The target is large ribosomal subunit protein eL31 from the TACK group.

Target sequence: MSAERVEAFRFRIGRLVRAKYPHKKRAARTVKLIREFVKRRIKLPEDAEIVVHPTLNEFIWSRGAKNPPRTVDVVVKVFKRKEKVRVDEREEEVERLRAVIYLAE

Starting minibinder sequence: NKLSPEEKERFRKLVKALISMLAESESPEEDAKFINAFRLQRQPGFFEAIEEIVKVIKETKDKKEKIKKAIEVLEKYLNQ

Co-folded model of the target and the binder:
């Protein structure tokens, strides 16, 4: 599946994460916030799938749950993907937008 | 026309992310068409560097070698 868009973002979220969340939840919340910020910035529909690439997840968790990076640079690939959804007893193919978020370190 | 050290580092980070995306792509040539690298697209030689990166990625079978060789192209571009 070829891309429809490839975009780059810088998220400066260290202060927000540290102000709002307990130490043990900071890395997990950082991943969640990046997903939500990408969705808003690209204006992805609610049914779009937003995937954090393993390299980005490993970077966010690399210093443990308590000390995620304060700034995260990413590249986002957006494409249409055919997904099989079960409706009653039938499989149907629908096209949904999918975004994969890569680490730009 | 030269990037500051900070701009070079940001450009390096961006292109390394693009390399990672292209190295696992089923259609790196097609994906490269949709790279909206914003102001970095205006740098002399940017598209030529991306084309060479795509070529290296397509010619190499091993993912680790794809990334290594593509980064070498990036560094040549940055040090020209």
């Amino acid at each position: 599946m070829s891309a429809e868009r490839v975009e780059a973002f810088r998220f400066r979220i260290g202060r927000l994460v540290r102000a709002k969340y307990p130490h043990k939840k900071r890395a997990a919340r950082t991943v969640k916030l990046i997903r939500e910020f990408v969705k808003r910035r690209i204006k992805l529909p609610e049914d779009a799938e937003i995937v954090v690439h393993p390299t980005l997840n490993e970077f966010i968790w690399s210093r443990g749950a308590k000390n995620p990076p304060r700034t995260v640079d990413v590249v986002v690939k957006v494409f249409k993907r055919k997904e099989k959804v079960r409706v009653d007893e039938r499989e149907e193919e629908v096209e949904r937008l999918r975004a994969v978020i890569y680490l730009a370190e | 026309n030269k990037l500051s050290p900070e701009e070079k580092e940001r450009f390096r980070k961006l292109v390394k992310a693009l390399i990672s995306m292209l190295a696992e792509s089923e259609s790196p040539e097609e994906d490269a068409k949709f790279i909206n690298a914003f102001r970095l697209q205006r740098q002399p030689g940017f598209f030529e560097a991306i084309e060479e990166i795509v070529k290296v990625i397509k010619e190499t079978k091993d993912k680790k070698e794809k990334i290594k060789k593509a980064i070498e192209v990036l560094e040549k571009y940055l040090n020209q």

All structures and outcomes described here are computed rather than measured, and real binding may differ.

## Step 1: Lys13

What does arginine in place of Lys13, in the binder's first helix, do to the starting design?

Prediction: The substitution is computed to be unfavorable. Lys13 lies against the target's Glu105 and hydrogen-bonds to its backbone. Arginine keeps the positive charge, but the variant cannot be placed reliably on the target, so the cause is unclear. The starting design remains the parent, the best design so far and the basis for the next step.

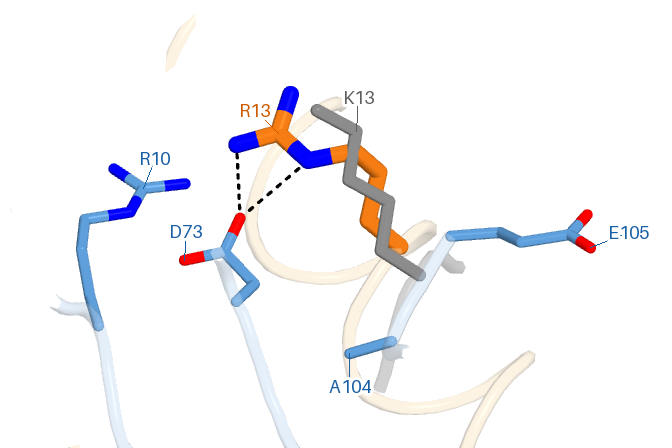
Arginine (new side chain, orange) in place of Lys13 (old side chain, gray), with target residues Arg10, Asp73, Ala104 and Glu105 in blue. Dashes in these pictures mark polar contacts in a single prediction; a bond that most other predictions lack is treated as absent in the text.

## Step 2: Ser20

Further along the same helix, how does isoleucine in place of Ser20 fare?

Prediction: Predicted affinity rises sharply. Serine only grazes the target's Tyr102, whereas isoleucine rests against it, and a larger nonpolar side chain probably covers the aromatic ring better. The gain comes even though the binder's Glu24 loses its hydrogen bond to Tyr102 and its Phe38 leaves target Ala8. This variant becomes the parent.

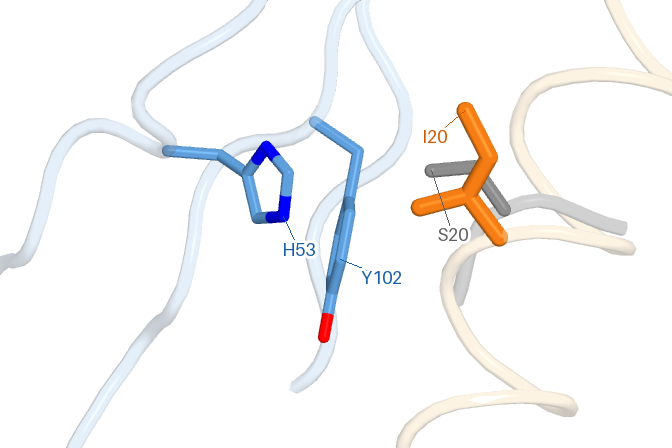
Isoleucine in place of Ser20, with target His53 and Tyr102.

## Step 3: Asn36

What happens with lysine in place of Asn36, in a binder loop?

Prediction: The change is predicted to be neutral. Asn36 forms a backbone-to-backbone hydrogen bond with target Val6, while lysine has no lasting contact. The binder's Phe38 takes over from Ile35 against Val6, which may compensate. The parent keeps asparagine.

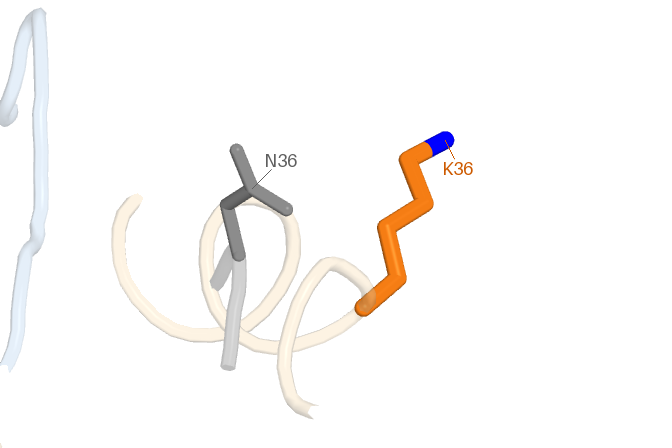
Lysine in place of Asn36, with the old binder laid onto the new pose and no target residue near enough to draw.

## Step 4: Asn36

And what of a small side chain, serine in place of Asn36?

Prediction: Predicted affinity holds about level. The backbone bond to target Val6 again disappears, and the binder's Phe34 and Ile35 leave target Arg5 and Val6, respectively. Binder Phe38 settles against target Val6, Glu7 and Ala8, suggesting that this region can trade one set of contacts for another. Serine is not kept.

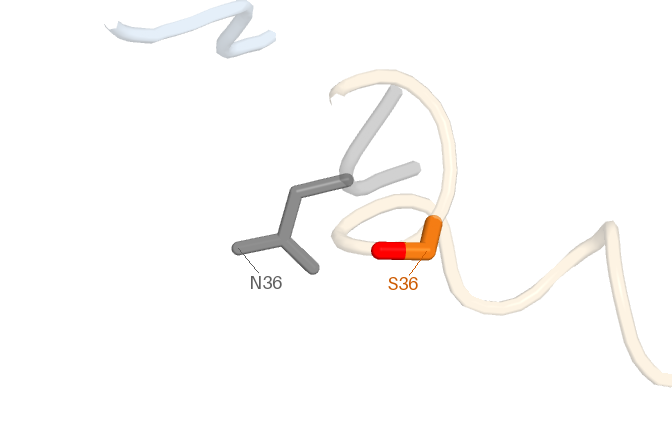
Serine in place of Asn36, with the old binder overlaid on the new pose and no target residue within drawing range.

## Step 5: Glu24

Back in the first helix, what is the effect of tyrosine in place of Glu24?

Prediction: The predicted effect is strongly negative. In the parent, Glu24 sits against the target's His53 and hydrogen-bonds to it. The variant has no dependable modelled pose, but a bulky, uncharged ring may be unable to reproduce the carboxylate's interaction. Glu24 stays.

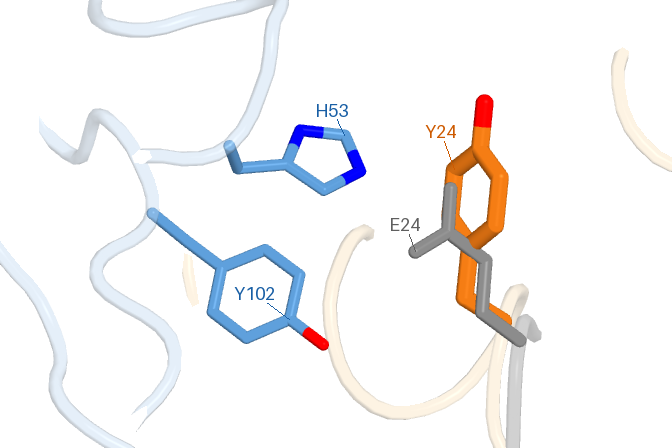
Tyrosine in place of Glu24, with target His53 and Tyr102.

## Step 6: Phe34

Does tyrosine in place of Phe34, in the binder's second helix, make a difference?

Prediction: It is predicted to be harmless, with no clear gain. Phe34 lies along target Ala3, Glu4 and Arg5 and shares a backbone hydrogen bond with Val6. Tyrosine touches all of these without that bond, while binder Phe38 picks up target Glu7 and Ala8. These shifts appear to balance, and the parent is unchanged.

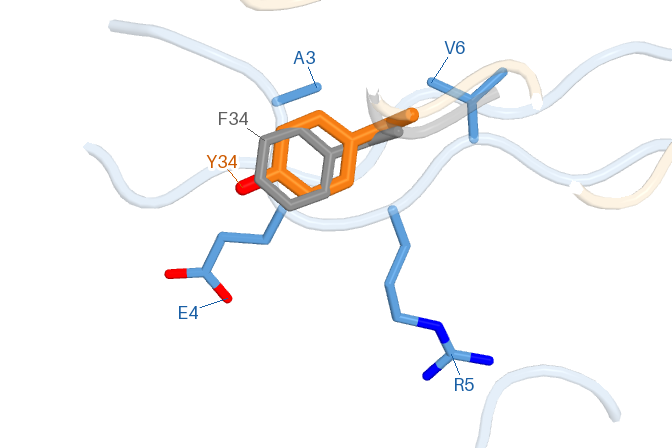
Tyrosine in place of Phe34, with target Ala3, Glu4, Arg5 and Val6.

## Step 7: Phe34

What if the ring is removed, with glutamine in place of Phe34?

Prediction: This substitution is predicted to be beneficial. Glutamine keeps the contacts with target Ala3, Glu4 and Arg5 and the backbone bond to Val6, so the contacts do not explain the gain. A flexible polar side chain may simply suit this partly charged strand. Gln34 joins Ile20 in the new parent.

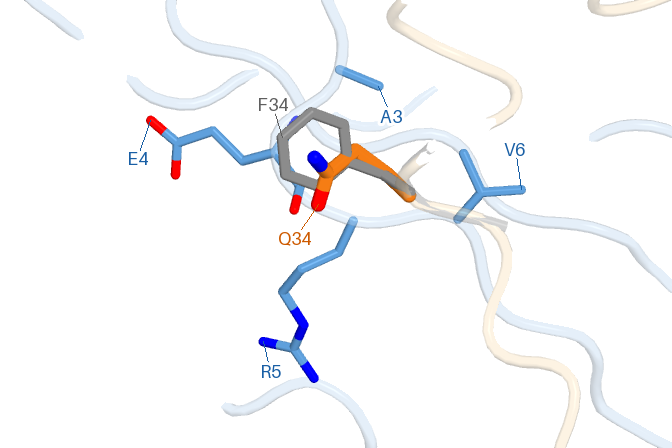
Glutamine in place of Phe34, with target Ala3, Glu4, Arg5 and Val6.

## Step 8: Glu24

How does the binder respond to a charge reversal, lysine in place of Glu24?

Prediction: Predicted affinity falls steeply. Glutamate can accept a hydrogen bond from target His53, which lysine's charged amine cannot do. That is a plausible cause, though the variant's position on the target is too uncertain to confirm it. The parent stands.

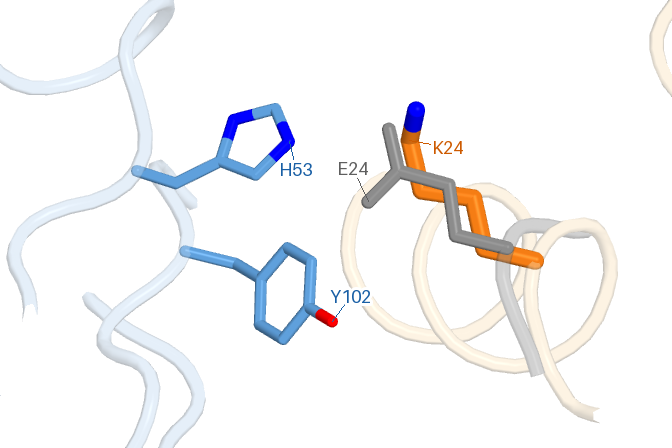
Lysine in place of Glu24, with target His53 and Tyr102.

## Step 9: Asn36

What does isoleucine in place of Asn36 do in the binder's loop?

Prediction: It is predicted to be harmful. As with lysine and serine, position 36 loses its backbone bond to target Val6. This time binder Gln34 also loses its own bond to Val6 and its contact with target Arg5. New contacts from binder Glu30 to target Ser2 and from binder Phe38 to Val6 apparently cannot offset this wider loosening. Asn36 is retained.

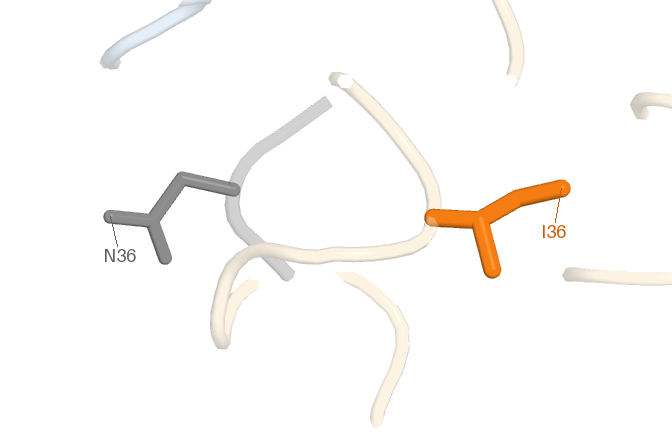
Isoleucine in place of Asn36, with the old binder laid onto the new pose and no target residue close enough to show.

## Step 10: Arg10

In the binder's first helix, what follows from glutamate in place of Arg10?

Prediction: The predicted effect is negligible. The binder's Arg10 sits near the target's own Arg10, pairing two positive charges. Glutamate turns this into a salt bridge but lies close to the negative Asp73 of the target, so one repulsion may replace another. The substitution is not carried forward.

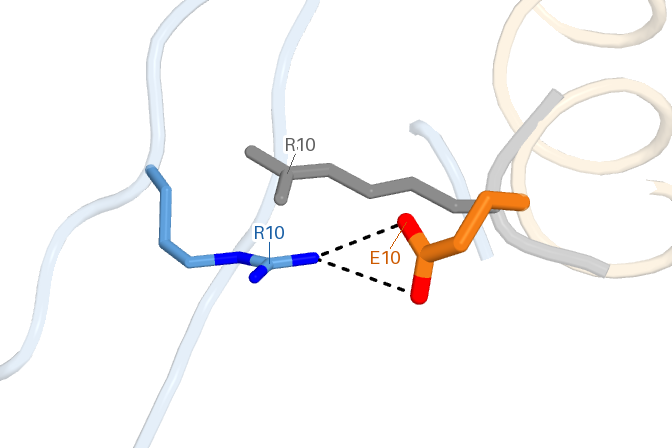
Glutamate in place of binder Arg10, with the target's Arg10.

## Step 11: Ala37

How does isoleucine in place of Ala37, another binder loop residue, turn out?

Prediction: The change is predicted to be helpful. Alanine makes no consistent contact, while isoleucine reaches target Glu7 and Ala8. The extra surface buried against this strand probably outweighs the lost contact between binder Leu18 and target Val75. The parent now carries Ile20, Gln34 and Ile37.

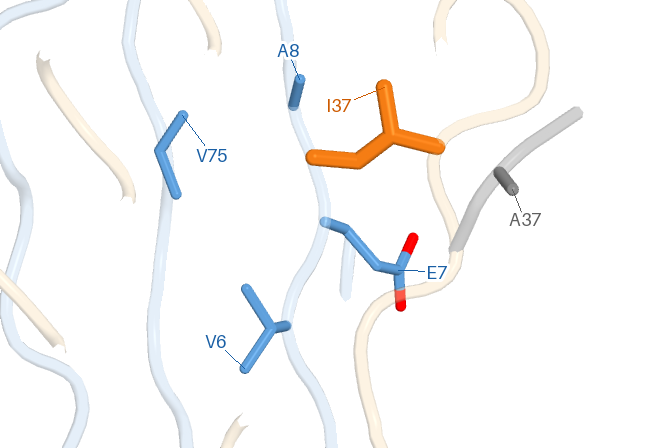
Isoleucine in place of Ala37, with target Val6, Glu7, Ala8 and Val75.

## Step 12: Ser27

What comes of glutamate in place of Ser27, in the loop after the binder's first helix?

Prediction: Predicted affinity hardly moves. Serine only brushes target Met1 and Ser2. Glutamate lies against Ser2 and hydrogen-bonds to its side chain and backbone, and binder Glu26 gains a bond to the backbone of Met1. Such bonds may be worth little at a chain end that is probably mobile. Ser27 stays.

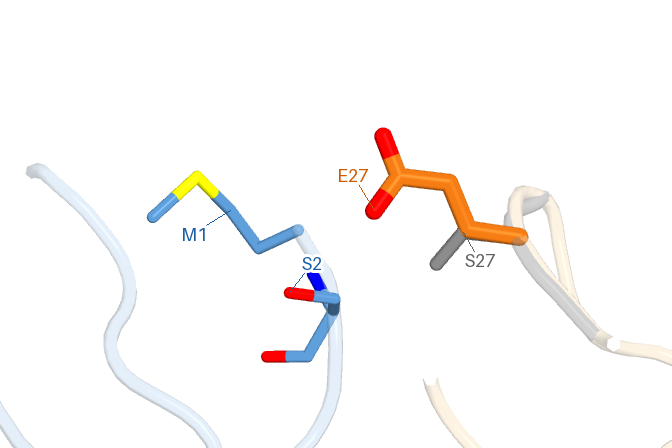
Glutamate in place of Ser27, with target Met1 and Ser2.

## Step 13: Arg10

Does lysine in place of the binder's Arg10 matter?

Prediction: It is computed to be neutral. Lysine gives up arginine's direct contact with target Arg10 but leaves a positive charge nearby, so the electrostatics are probably similar. The parent keeps arginine.

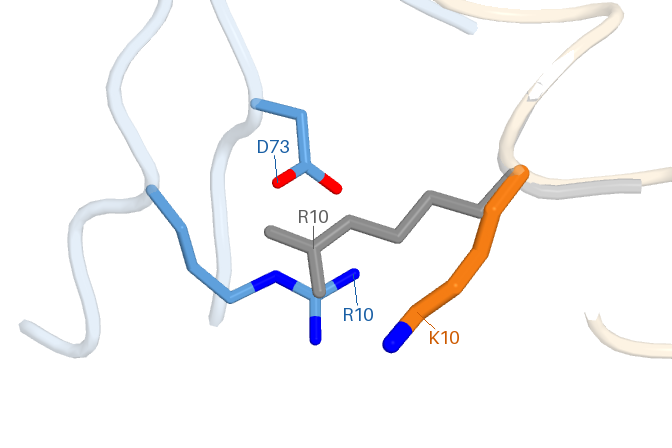
Lysine in place of binder Arg10, with target Arg10 and Asp73.

## Step 14: Glu24

With Ile37 now in the parent, how does lysine in place of Glu24 fare?

Prediction: It is again predicted to be highly deleterious. The carboxylate that bonds to target His53 is gone, and no trustworthy pose emerges. The added loop contacts do not appear to make up for it, and Glu24 is kept.

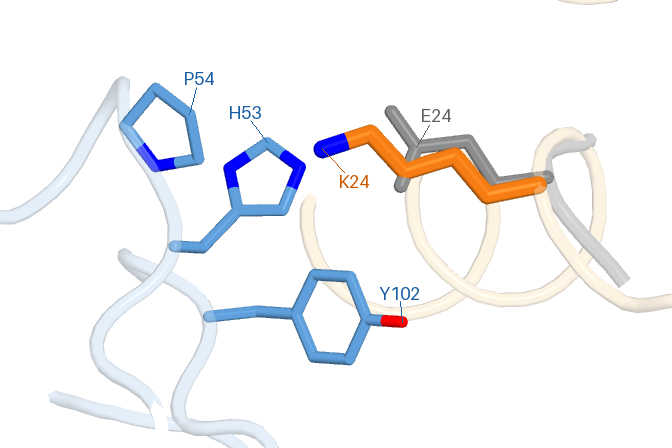
Lysine in place of Glu24, with the variant laid onto the earlier design's pose beside target His53, Pro54 and Tyr102.

## Step 15: Met21

What is the effect of phenylalanine in place of Met21, in the binder's first helix?

Prediction: The substitution is computed to be very unfavorable. Met21 nestles among target Val6, Lys77 and Tyr102. Phenylalanine is also nonpolar, but its rigid ring may not fit where a flexible chain does. Without a reliable pose for the variant, this remains an inference. The parent is unchanged.

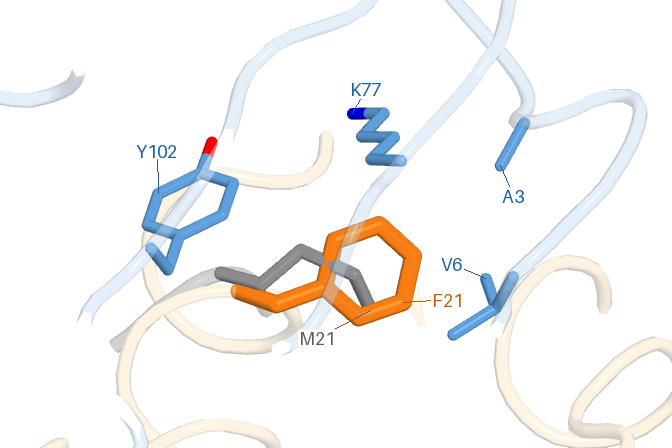
Phenylalanine in place of Met21, with target Ala3, Val6, Lys77 and Tyr102.

## Step 16: Met21

What about a ring bearing a hydroxyl, tyrosine in place of Met21?

Prediction: Predicted affinity falls far below the parent's. No convincing arrangement replaces methionine's fit against target Val6, Lys77 and Tyr102. Both aromatic residues fare badly, which points to their shared bulk and shape. Met21 remains.

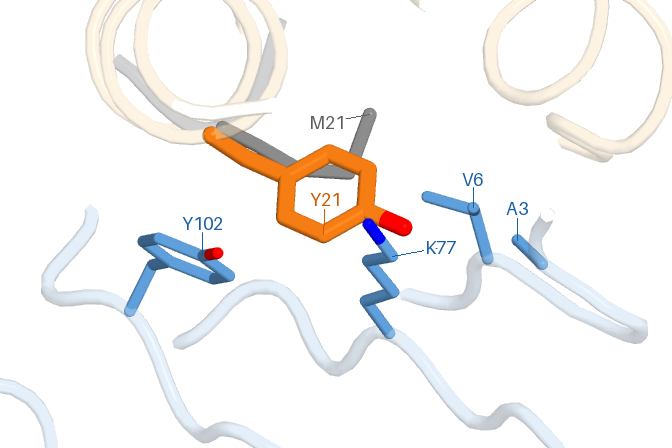
Tyrosine in place of Met21, with the variant laid onto the earlier design's pose beside target Ala3, Val6, Lys77 and Tyr102.

## Step 17: Ser27

How does asparagine in place of the binder's Ser27 compare with the parent?

Prediction: The change is predicted to be neutral. Serine skims target Met1 and Ser2, and asparagine skims only Ser2, so there seems to be little to gain or lose. Asparagine is not adopted.

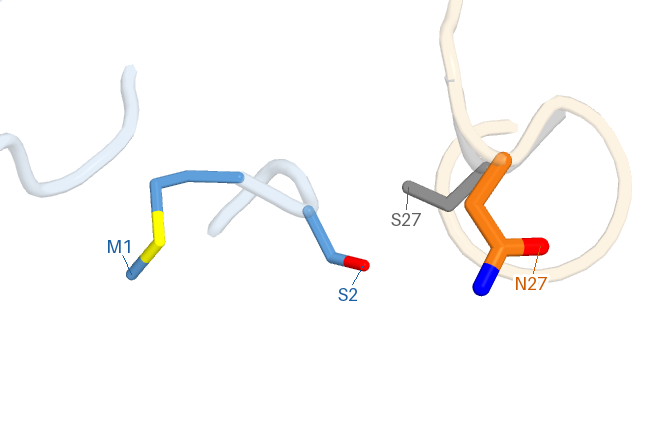
Asparagine in place of Ser27, with target Met1 and Ser2.

## Step 18: Glu30

What happens when the binder's second helix loses a charge, with glutamine in place of Glu30?

Prediction: Predicted affinity stays about the same. Either side chain makes only glancing contact with target Ser2, suggesting that this charge contributes little at the interface. The parent keeps Glu30.

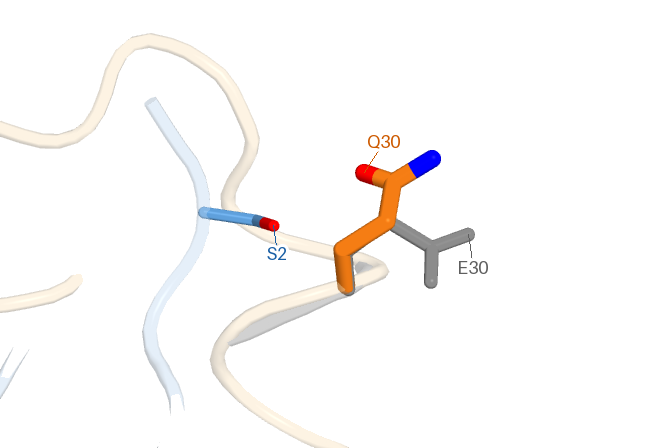
Glutamine in place of Glu30, with target Ser2.

## Step 19: Ile37

What does threonine in place of Ile37 do in the binder's loop?

Prediction: The predicted effect is negative. Threonine is branched like isoleucine but smaller and more polar, and it does not maintain the contacts with target Glu7 and Ala8. A salt bridge between binder Lys13 and target Glu105 also disappears and may account for part of the loss. Ile37 is retained.

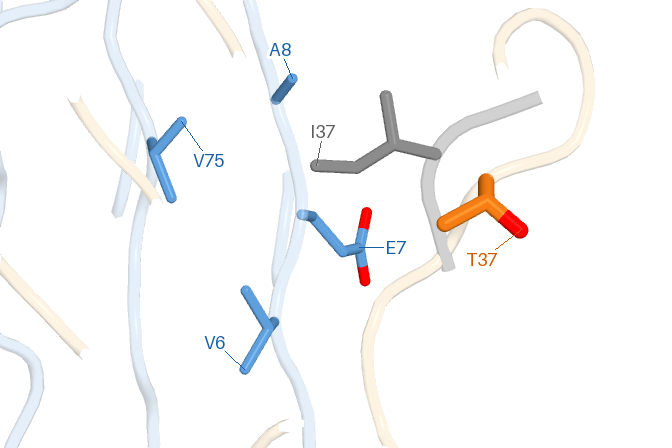
Threonine in place of Ile37, with target Val6, Glu7, Ala8 and Val75.

## What the target wants from a binder

The best design of the series has isoleucine in place of Ser20, glutamine in place of Phe34 and isoleucine in place of Ala37. Its predicted affinity is far above that of the starting design, and its interface is modelled with confidence.

Final sequence: NKLSPEEKERFRKLVKALIIMLAESESPEEDAKQINIFRLQRQPGFFEAIEEIVKVIKETKDKKEKIKKAIEVLEKYLNQ

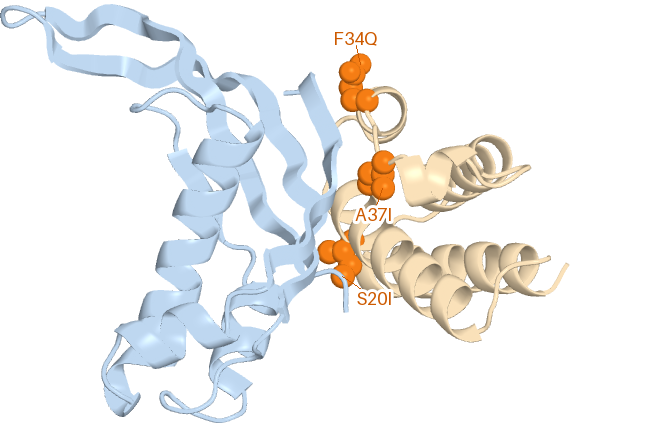
The whole final complex, with the target in pale blue, the binder in pale orange and the side chains that differ from the start as orange spheres.

On the binder's first helix, the predictions favor a nonpolar isoleucine at position 20 against target Tyr102, a flexible methionine at 21 among target Val6, Lys77 and Tyr102, and a glutamate at 24 bonded to target His53. Lysine is preferred to arginine at 13, beside target Glu105. Binder Ala17 touches target Val75 and Ala104, and binder Asp31 forms a salt bridge with target Lys77, but neither position is varied here.

Along the target's stretch from Ala3 to Ala8, the predictions favor glutamine over an aromatic ring at binder position 34, and isoleucine over the smaller alanine or threonine at 37. Binder positions 34 and 36 both make backbone bonds to target Val6. Losing either bond alone appears tolerable, while the variant that loses both is predicted to bind less well.

The substitutions tried at binder positions 10, 27 and 30 make little predicted difference, even when they add hydrogen bonds or a salt bridge. The predictions argue against isoleucine at 36 and, most strongly, against phenylalanine or tyrosine at 21 and tyrosine or lysine at 24.